# Interface edits to a minibinder against a DUF5615 family PIN-like protein

The target was a DUF5615 family PIN-like protein from Microbulbifer.

Target sequence: MLLLDENLSYKLAPRLNDIYPGIIAARTAGLLGKKDSDVWKYATENNLTIVTKDGEDMKDLQRRFGHPPKIIILTLGNCRISAIENQLRNRQAETATFLDNERRPYLAI

Starting binder sequence: MSKREAKQYVINLMLALAQYAVDTVGDESMFRVMYEKVEEVRRAHRRGELTREELEEAFREHLERLRGHRSEETLERYERLAEEAYRRLS

The predicted pose of the binder on its target:
């Protein structure tokens, strides 16, 4: 299941819950303003995959603390919420394969 | 998916139902009640004290809180997802 990082709009969750059931936003999880290490711990404890635009910071945490959790890195530049939604929707099959893979630490899309 | 992971999957569905209560229904009081139950169930799960029966009851209560606020089709979908996870517990 997906956890949206705090830098992603919480409005993505209801837009994507048709193809990503159980998708939750950081604000729902009480993670707004938390350190990246707290977010990392929460995702690990709850078996969540982090969706982020901050790939370098999340890769650094993954190097320090290992995986799980897995991460999905959005490589889009500055873009509207609809562009992010469309990317996650258009790459759904690749994302599903990644989520089932026990060895891959991250996916960049 | 392990039995422990199957229980966690259902707990995450409960949190997503609580999310709907605040972000779509706009009912912060309903969210607070549902979120507190999620935290209670999470603590029991971490301690190894969460039974399948307790989890099924808690999940059913979340569905019932949203009855009339979300389509029956969507509630049935969440129920089917939970049932798939419960089969891994038997």
């Amino acid at each position: 299941m997906l956890l949206l990082d705090e830098n992603l709009s919480y409005k993505l969750a209801p837009r994507l819950n048709d193809i990503y059931p159980g998708i939750i936003a950081a604000r729902t999880a009480g993670l707004l303003g938390k350190k990246d290490s707290d977010v990392w711990k929460y995702a690990t404890e709850n078996n969540l995959t982090i969706v982020t635009k901050d790939g370098e910071d999340m890769k650094d945490l993954q190097r320090r603390f290992g995986h799980p959790p897995k991460i999905i890195i959005l490589t889009l530049g500055n873009c509207r919420i609809s562009a992010i939604e469309n990317q996650l929707r258009n790459r759904q099959a690749e994302t599903a394969t990644f989520l089932d893979n026990e060895r891959r630490p991250y996916l960049a899309i | 998916m392990s039995k422990r992971e199957a229980k966690q999957y259902v707990i995450n569905l409960m949190l997503a139902l609580a999310q709907y209560a605040v972000d779509t229904v706009g009912d912060e009081s309903m969210f607070r009640v549902m979120y507190e139950k999620v935290e209670e169930v999470r603590r029991a799960h971490r301690r190894g004290e969460l039974t399948r029966e307790e989890l099924e009851e808690a999940f059913r209560e979340h569905l019932e809180r949203l009855r009339g606020h979300r389509s029956e089709e969507t509630l049935e979908r969440y129920e089917r997802l939970a049932e798939e996870a419960y089969r891994r517990l038997s």

All structures were modelled, and every binding effect is a prediction drawn from them, not a measurement.

(1) When Y9->A/R70->K was introduced into the starting binder, predicted binding weakened sharply. Binder Y9 had rested on target M1, while loop residue R70 only grazed target N17. The variant could not be placed reliably on the target. Loss of the aromatic ring is the likelier cause, though neither edit was tested alone. The starting binder remained the working design.

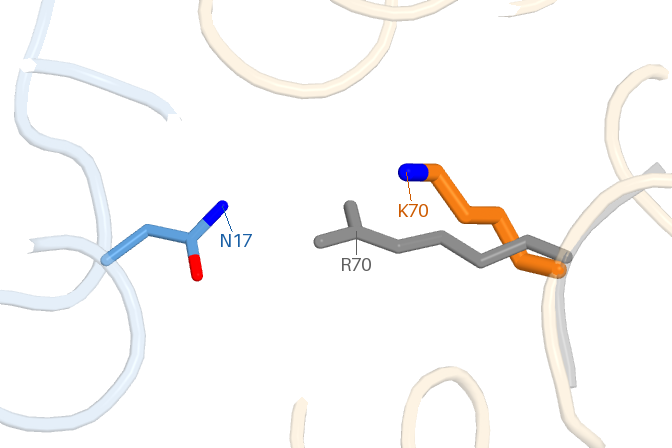
R70->K near target N17, with the variant laid onto the earlier design's pose (old side chain gray, new orange, target residues blue). Only one of the repeated predictions is pictured each time, with dashes for its possible hydrogen bonds; the discussion ignores those that don't recur across predictions.

(2) Where D23->V/F31->Y/Y35->F was made, computed affinity climbed. Binder V23 gave up the aspartate's salt bridge to target R27 but lay against target K11 and P14 as well as Y10, whose hydrocarbon portions plausibly suit valine. Binder Y31, with its added hydroxyl, hydrogen-bonded to the backbone of target T28, and binder F35 settled onto target A29. No single edit could be credited, and all three were carried forward.

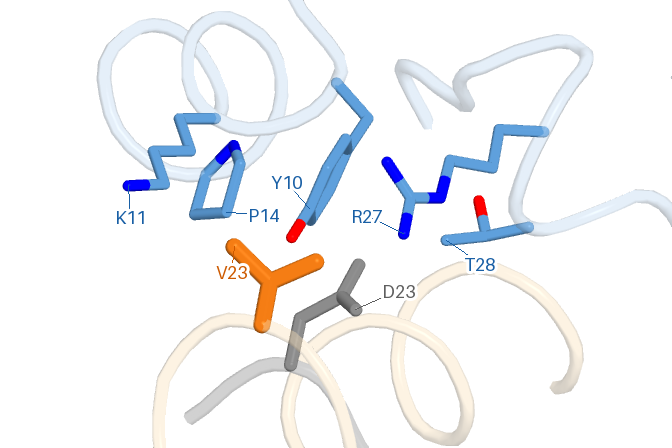
D23->V among target Y10, K11, P14, R27 and T28.

(3) For the L13->W/L15->W/F35->M variant, binding was expected to be far weaker than the working design's. Binder L13 had contacted target M1, L15 had covered target I24 and A29, and F35 had also met A29. No dependable binding mode emerged, perhaps because two tryptophans overfilled the contact face of binder helix 1. The edits were dropped.

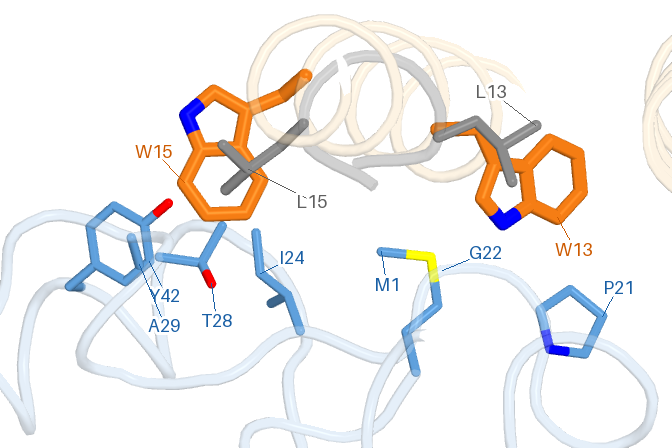
L15->W and L13->W with target M1, P21, G22, I24, T28, A29 and Y42.

(4) With Y20->M/T24->S introduced, predicted binding stayed about the same. Binder Y20 had leaned on target P14 and N17 and hydrogen-bonded to the latter, whereas methionine only brushed N17. Binder position 24 stayed at the fringe of target P14. The tyrosine's contacts thus seemed dispensable, but the variant was not adopted.

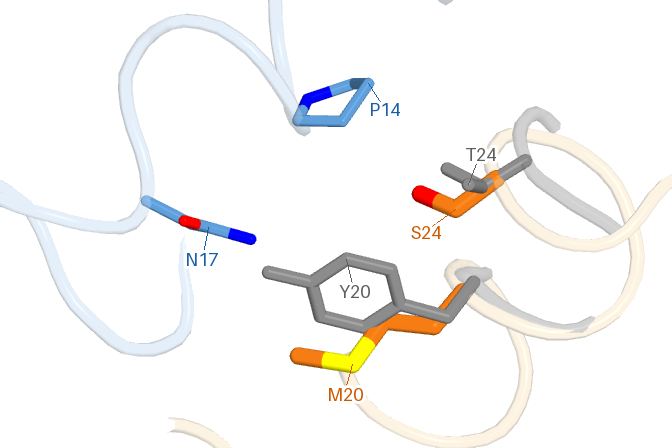
Y20->M and T24->S beside target P14 and N17.

(5) Where L15->M was made, modelled affinity rose. Binder M15 covered target I24 and A29 just as leucine had. Elsewhere, binder F35 reached target G30 and binder R77 hydrogen-bonded to the backbone of target D18, although binder V23 lost target K11. The flexible, unbranched methionine may have let the surfaces seat better. The edit joined the working design.

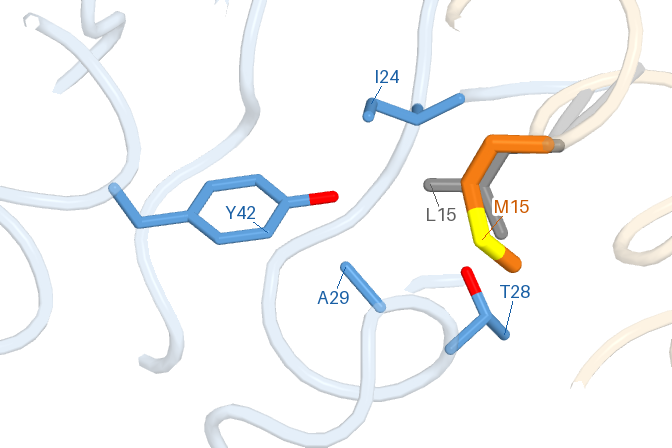
L15->M with target I24, T28, A29 and Y42.

(6) For Q8->I/V22->L, binding was expected to be stronger than the working design's. Binder I8 stayed against target N46 without glutamine's hydrogen bond, and binder position 22 still only skimmed target T28. Binder V23 regained target K11, while binder Y78 lost target N17. These contacts do not clearly explain the gain. Both edits were kept.

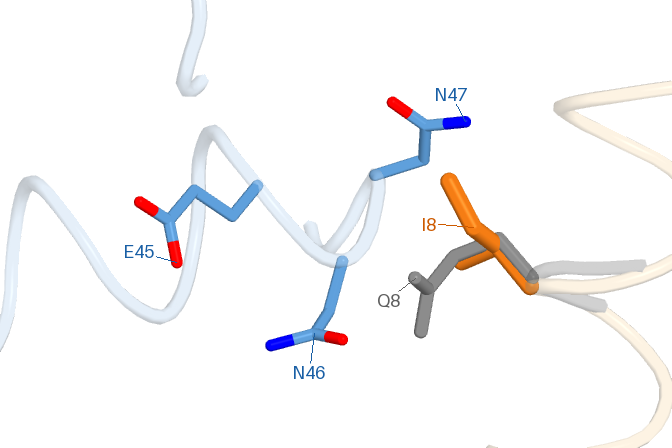
Q8->I beside target E45, N46 and N47.

(7) When Q19->F was introduced, predicted binding weakened greatly. Binder Q19 had hydrogen-bonded to the backbone of target I23 and A25 and to target T28, while lying against I24 and T28. A phenyl ring cannot replace the amide's donor and acceptor groups, which probably explains why no credible complex formed. Glutamine was retained.

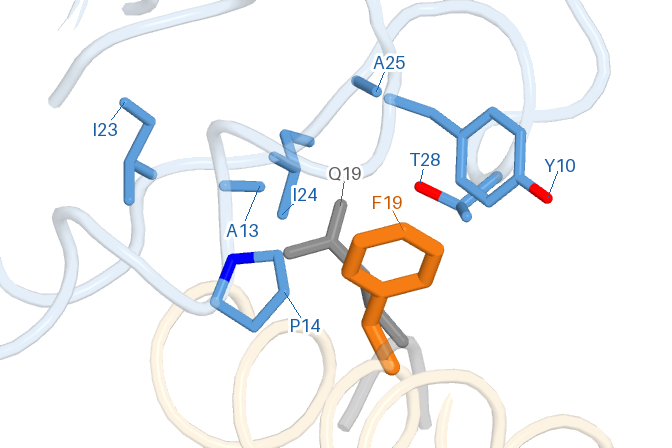
Q19->F with target I23, I24, A25, T28 and nearby residues.

(8) Where L22->A/F35->M/R77->L was made, computed affinity fell. Binder A22 had no stable partner, and M35 lost the phenylalanine's hold on target A29 and G30. Binder L77 gave up a hydrogen bond to the backbone of target N17 and close contact with D18. Hydrogen bonds from binder Y31 to target T28 and from binder R42 to target N46 also vanished. The cause could not be narrowed to one edit, and none was kept.

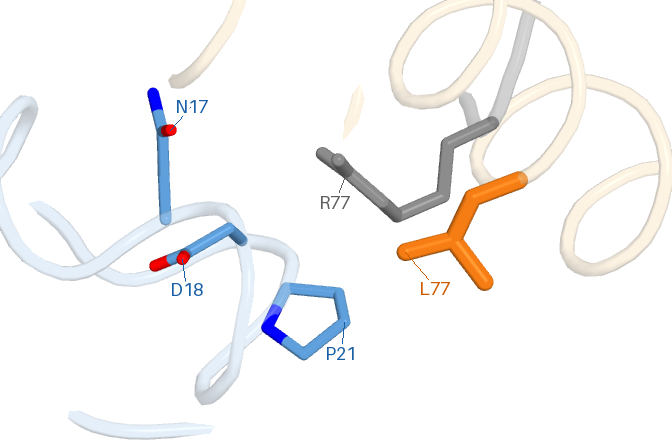
R77->L near target N17, D18 and P21.

(9) The I8->L/V23->A/F35->L variant was expected to bind much more weakly than the working design. Binder L8 still met target N46. Binder A23 kept target Y10 and P14 but no longer reached K11, and binder L35 left target A29 and G30, merely grazing T28. Reduced nonpolar coverage at these two sites is a plausible reason. The variant was discarded.

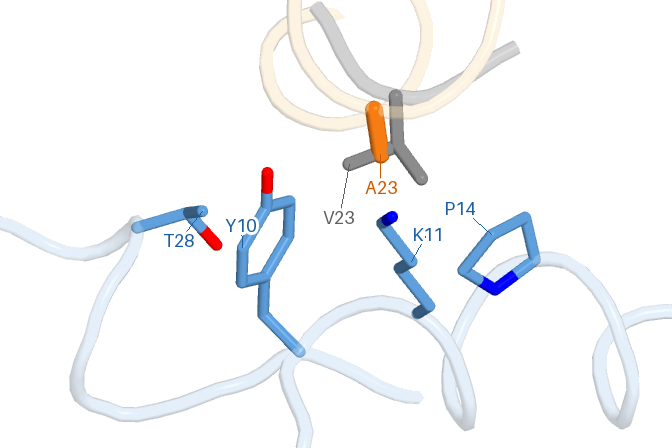
V23->A with target Y10, K11, P14 and T28.

(10) Introducing Q19->K/R46->Y severely weakened predicted binding. The variant had no reliable docked arrangement. Binder R46 had been marginal to target E45, so suspicion falls on binder position 19. Lysine can donate hydrogen bonds but cannot accept them, and it would bring a charge to the target backbone at I23 and A25, where a neutral amide had fitted. Neither edit was retained.

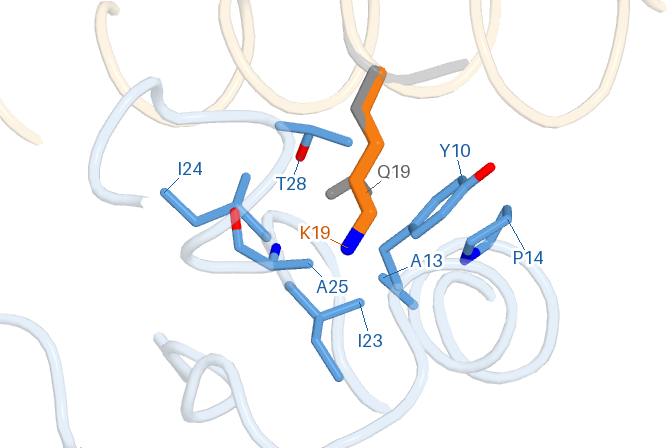
Q19->K, laid onto the earlier design's pose, with target residues including I23, I24, A25 and T28.

(11) Where Y9->F/Y31->M/R46->E was made, modelled affinity dropped steeply. Binder F9 preserved the contact with target M1. Binder M31, however, lost the hydrogen bond to the backbone of target T28, and binder E46 put a negative charge near target E45. Binder F35 also shifted from target A29 to T28. The missing bond and the repulsion may both have contributed, and the working design was unchanged.

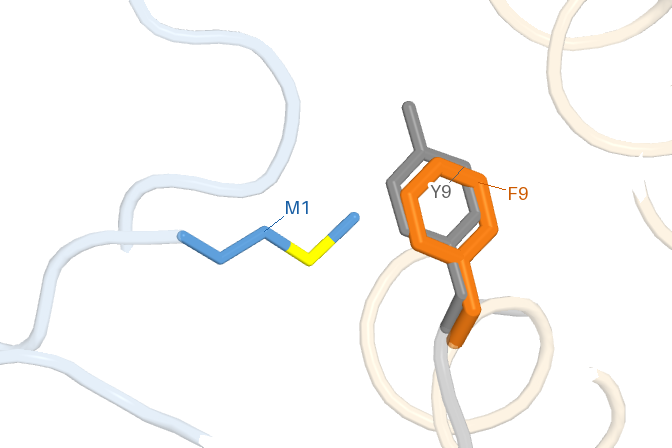
Y9->F beside target M1.

(12) For L13->N/L22->F/R42->F, expected binding was far below the working design's. Binder R42 had lain along target Y42 and N46 and hydrogen-bonded to both, bonds that phenylalanine cannot make. Binder position 13, which had faced the nonpolar target M1, became polar, and position 22 became bulkier. Without a trustworthy model of the complex these effects could not be separated. The edits were abandoned.

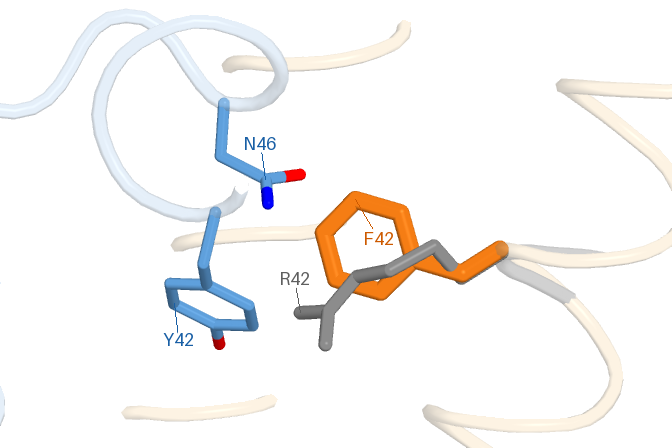
R42->F, laid onto the earlier design's pose, with target Y42 and N46.

(13) When I8->G/R42->S was introduced, predicted binding weakened. Neither small residue held a lasting contact, so target N46 lost two binder partners and target Y42 lost the arginine's hydrogen bond. This edge of the site appears to reward side chains long enough to reach it, although glycine may also have loosened binder helix 1. The variant was set aside.

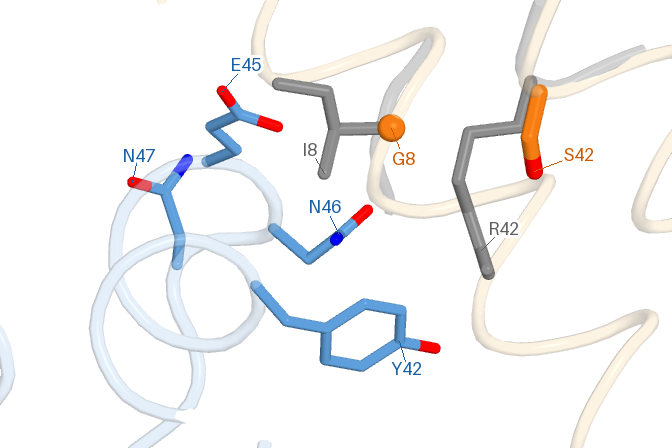
R42->S and I8->G with target Y42, E45, N46 and N47.

(14) Where L13->F/A16->L was made, computed affinity fell sharply. Binder L13 had touched target M1, and binder A16 had sat directly on target G22. Alanine against glycine allows two backbones to approach closely, so leucine may have forced them apart, with phenylalanine possibly adding to the crowding. The variant found no convincing placement and was not kept.

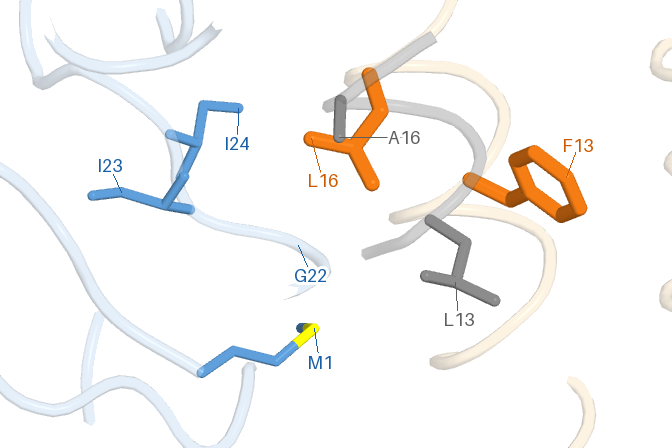
A16->L and L13->F with target M1, G22, I23 and I24.

(15) The V23->D/F35->Y variant, which restored two starting residues, was expected to bind far more weakly than the working design. Binder D23 recovered the salt bridge to target R27 but lost target K11 and P14. Binder Y35 only skimmed target A29 and G30, and binder M15 moved from A29 to target T28. The salt bridge apparently could not offset the lost nonpolar contacts. Binder V23 and F35 stayed.

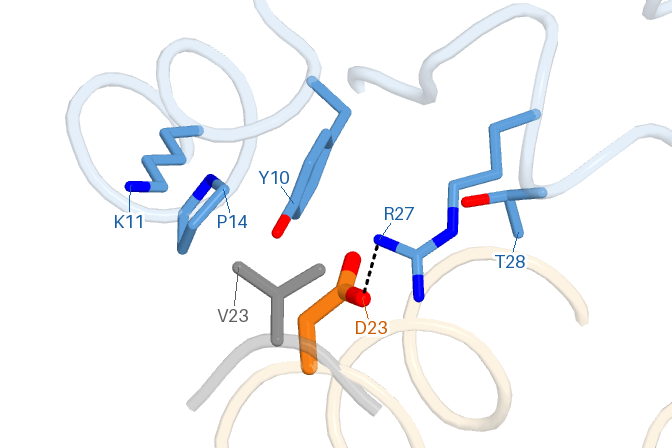
V23->D among target Y10, K11, P14, R27 and T28.

(16) With L13->I/R77->L introduced, predicted binding was essentially unchanged. Binder I13 met target M1 as leucine had. Binder L77 lost the arginine's grip on target N17 and D18, but binder Y78 gained a hydrogen bond to N17 and contact with target G22, possibly compensating. This suggests that R77->L was not solely responsible for the decline in variant 8. The edits were not carried forward.

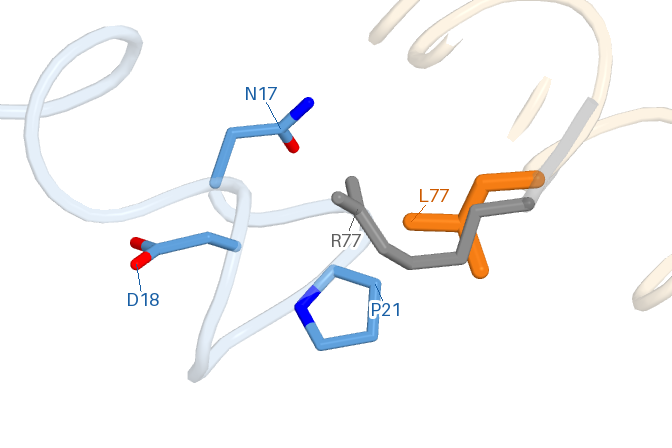
R77->L with target N17, D18 and P21.

(17) Where A16->R/L22->M/F35->M was made, modelled affinity plunged. No well-defined complex was obtained. As in variant 14, a larger residue replaced the binder alanine facing target G22, which suggests crowding. Removing the binder's F35 ring from target A29 and G30 may have added to the loss, whereas binder L22 had been peripheral. All three edits were dropped.

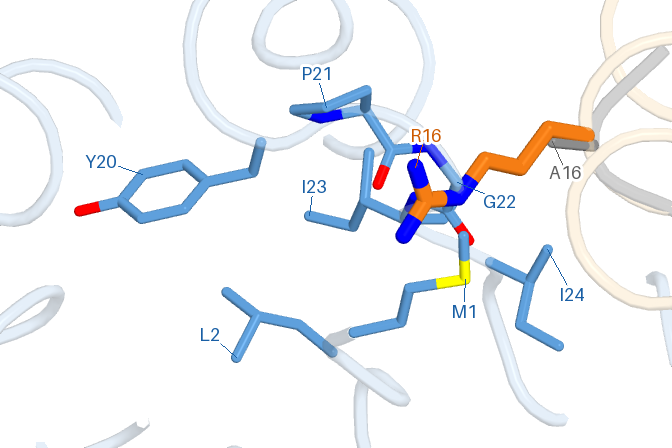
A16->R, laid onto the earlier design's pose, with target M1, L2 and Y20 through I24.

(18) For L22->Q, binding was expected to be on par with the working design's. Binder L22 had scarcely reached target T28, whereas glutamine hydrogen-bonded to it and lay against both T28 and target Y10. Binder Y78 meanwhile lost its hydrogen bond to the backbone of target G22. That loss, or the cost of stripping water from the amide, may have cancelled the gains. Leucine was retained.

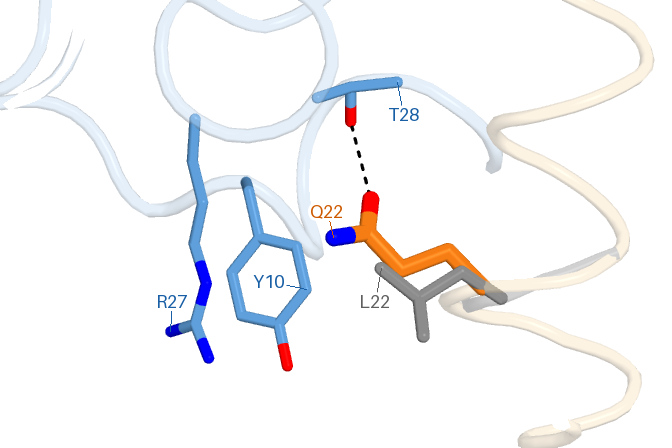
L22->Q beside target Y10, R27 and T28.

(19) When Q19->N was introduced, predicted binding weakened. Binder N19 kept the hydrogen bond to target T28 but lost those to the backbone of target I23 and A25, along with close contact with I24 and T28. Asparagine carries the same amide on a chain one carbon shorter, so reach appears to matter as well as chemistry. The edit was rejected.

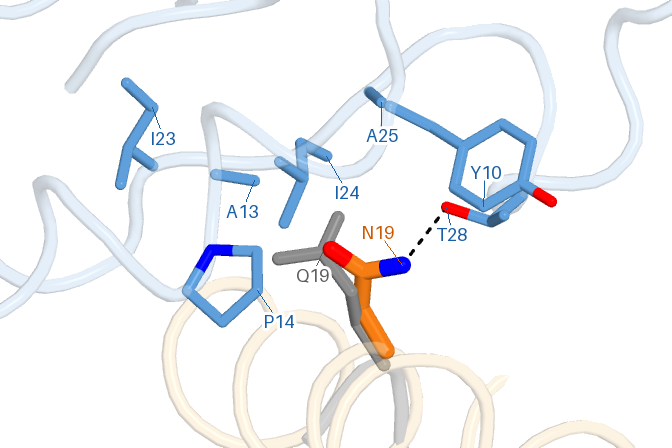
Q19->N with target I23, I24, A25, T28 and nearby residues.

The best design overall was variant 6, which carried Q8->I/L15->M/V22->L/D23->V/F31->Y/Y35->F relative to the start. It was predicted to bind far better than the starting binder, and its interface was modelled with confidence.

Final binder sequence: MSKREAKIYVINLMMALAQYALVTVGDESMYRVMFEKVEEVRRAHRRGELTREELEEAFREHLERLRGHRSEETLERYERLAEEAYRRLS

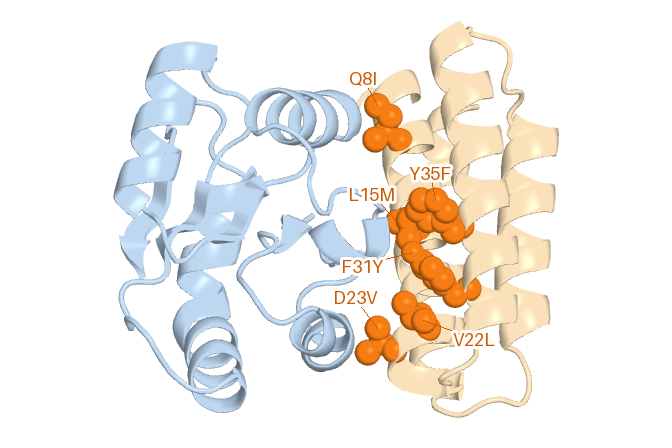
The whole final complex, with the target pale blue, the binder pale orange and side chains that differ from the start as orange spheres.

The predictions favored a binder anchored by helix 1, with glutamine at position 19 bonding to target I23, A25 and T28. Around it they favored alanine at 16 against target G22, methionine at 15 over target I24 and A29, and valine at 23 on target Y10, K11 and P14. Target M1 was served by an aromatic ring at binder position 9 and leucine or isoleucine at 13, and target N46 by binder I8 and the unedited N12. On binder helix 2, the preferred residues were Y31 for the backbone of target T28, F35 for target A29 and G30, and R42 for target Y42 and N46. Binder positions 20, 22, 24 and 77 tolerated some change.

The predictions disfavored replacing binder Q19, adding bulk at 13 or 16, shrinking 8, 9 or 42, trading nonpolar contacts at 23 and 35 for a salt bridge, and placing an acid at 46 near target E45. Of these preferences, only those at 15 and 19 rested on single edits, and the rest were inferred from edits made together.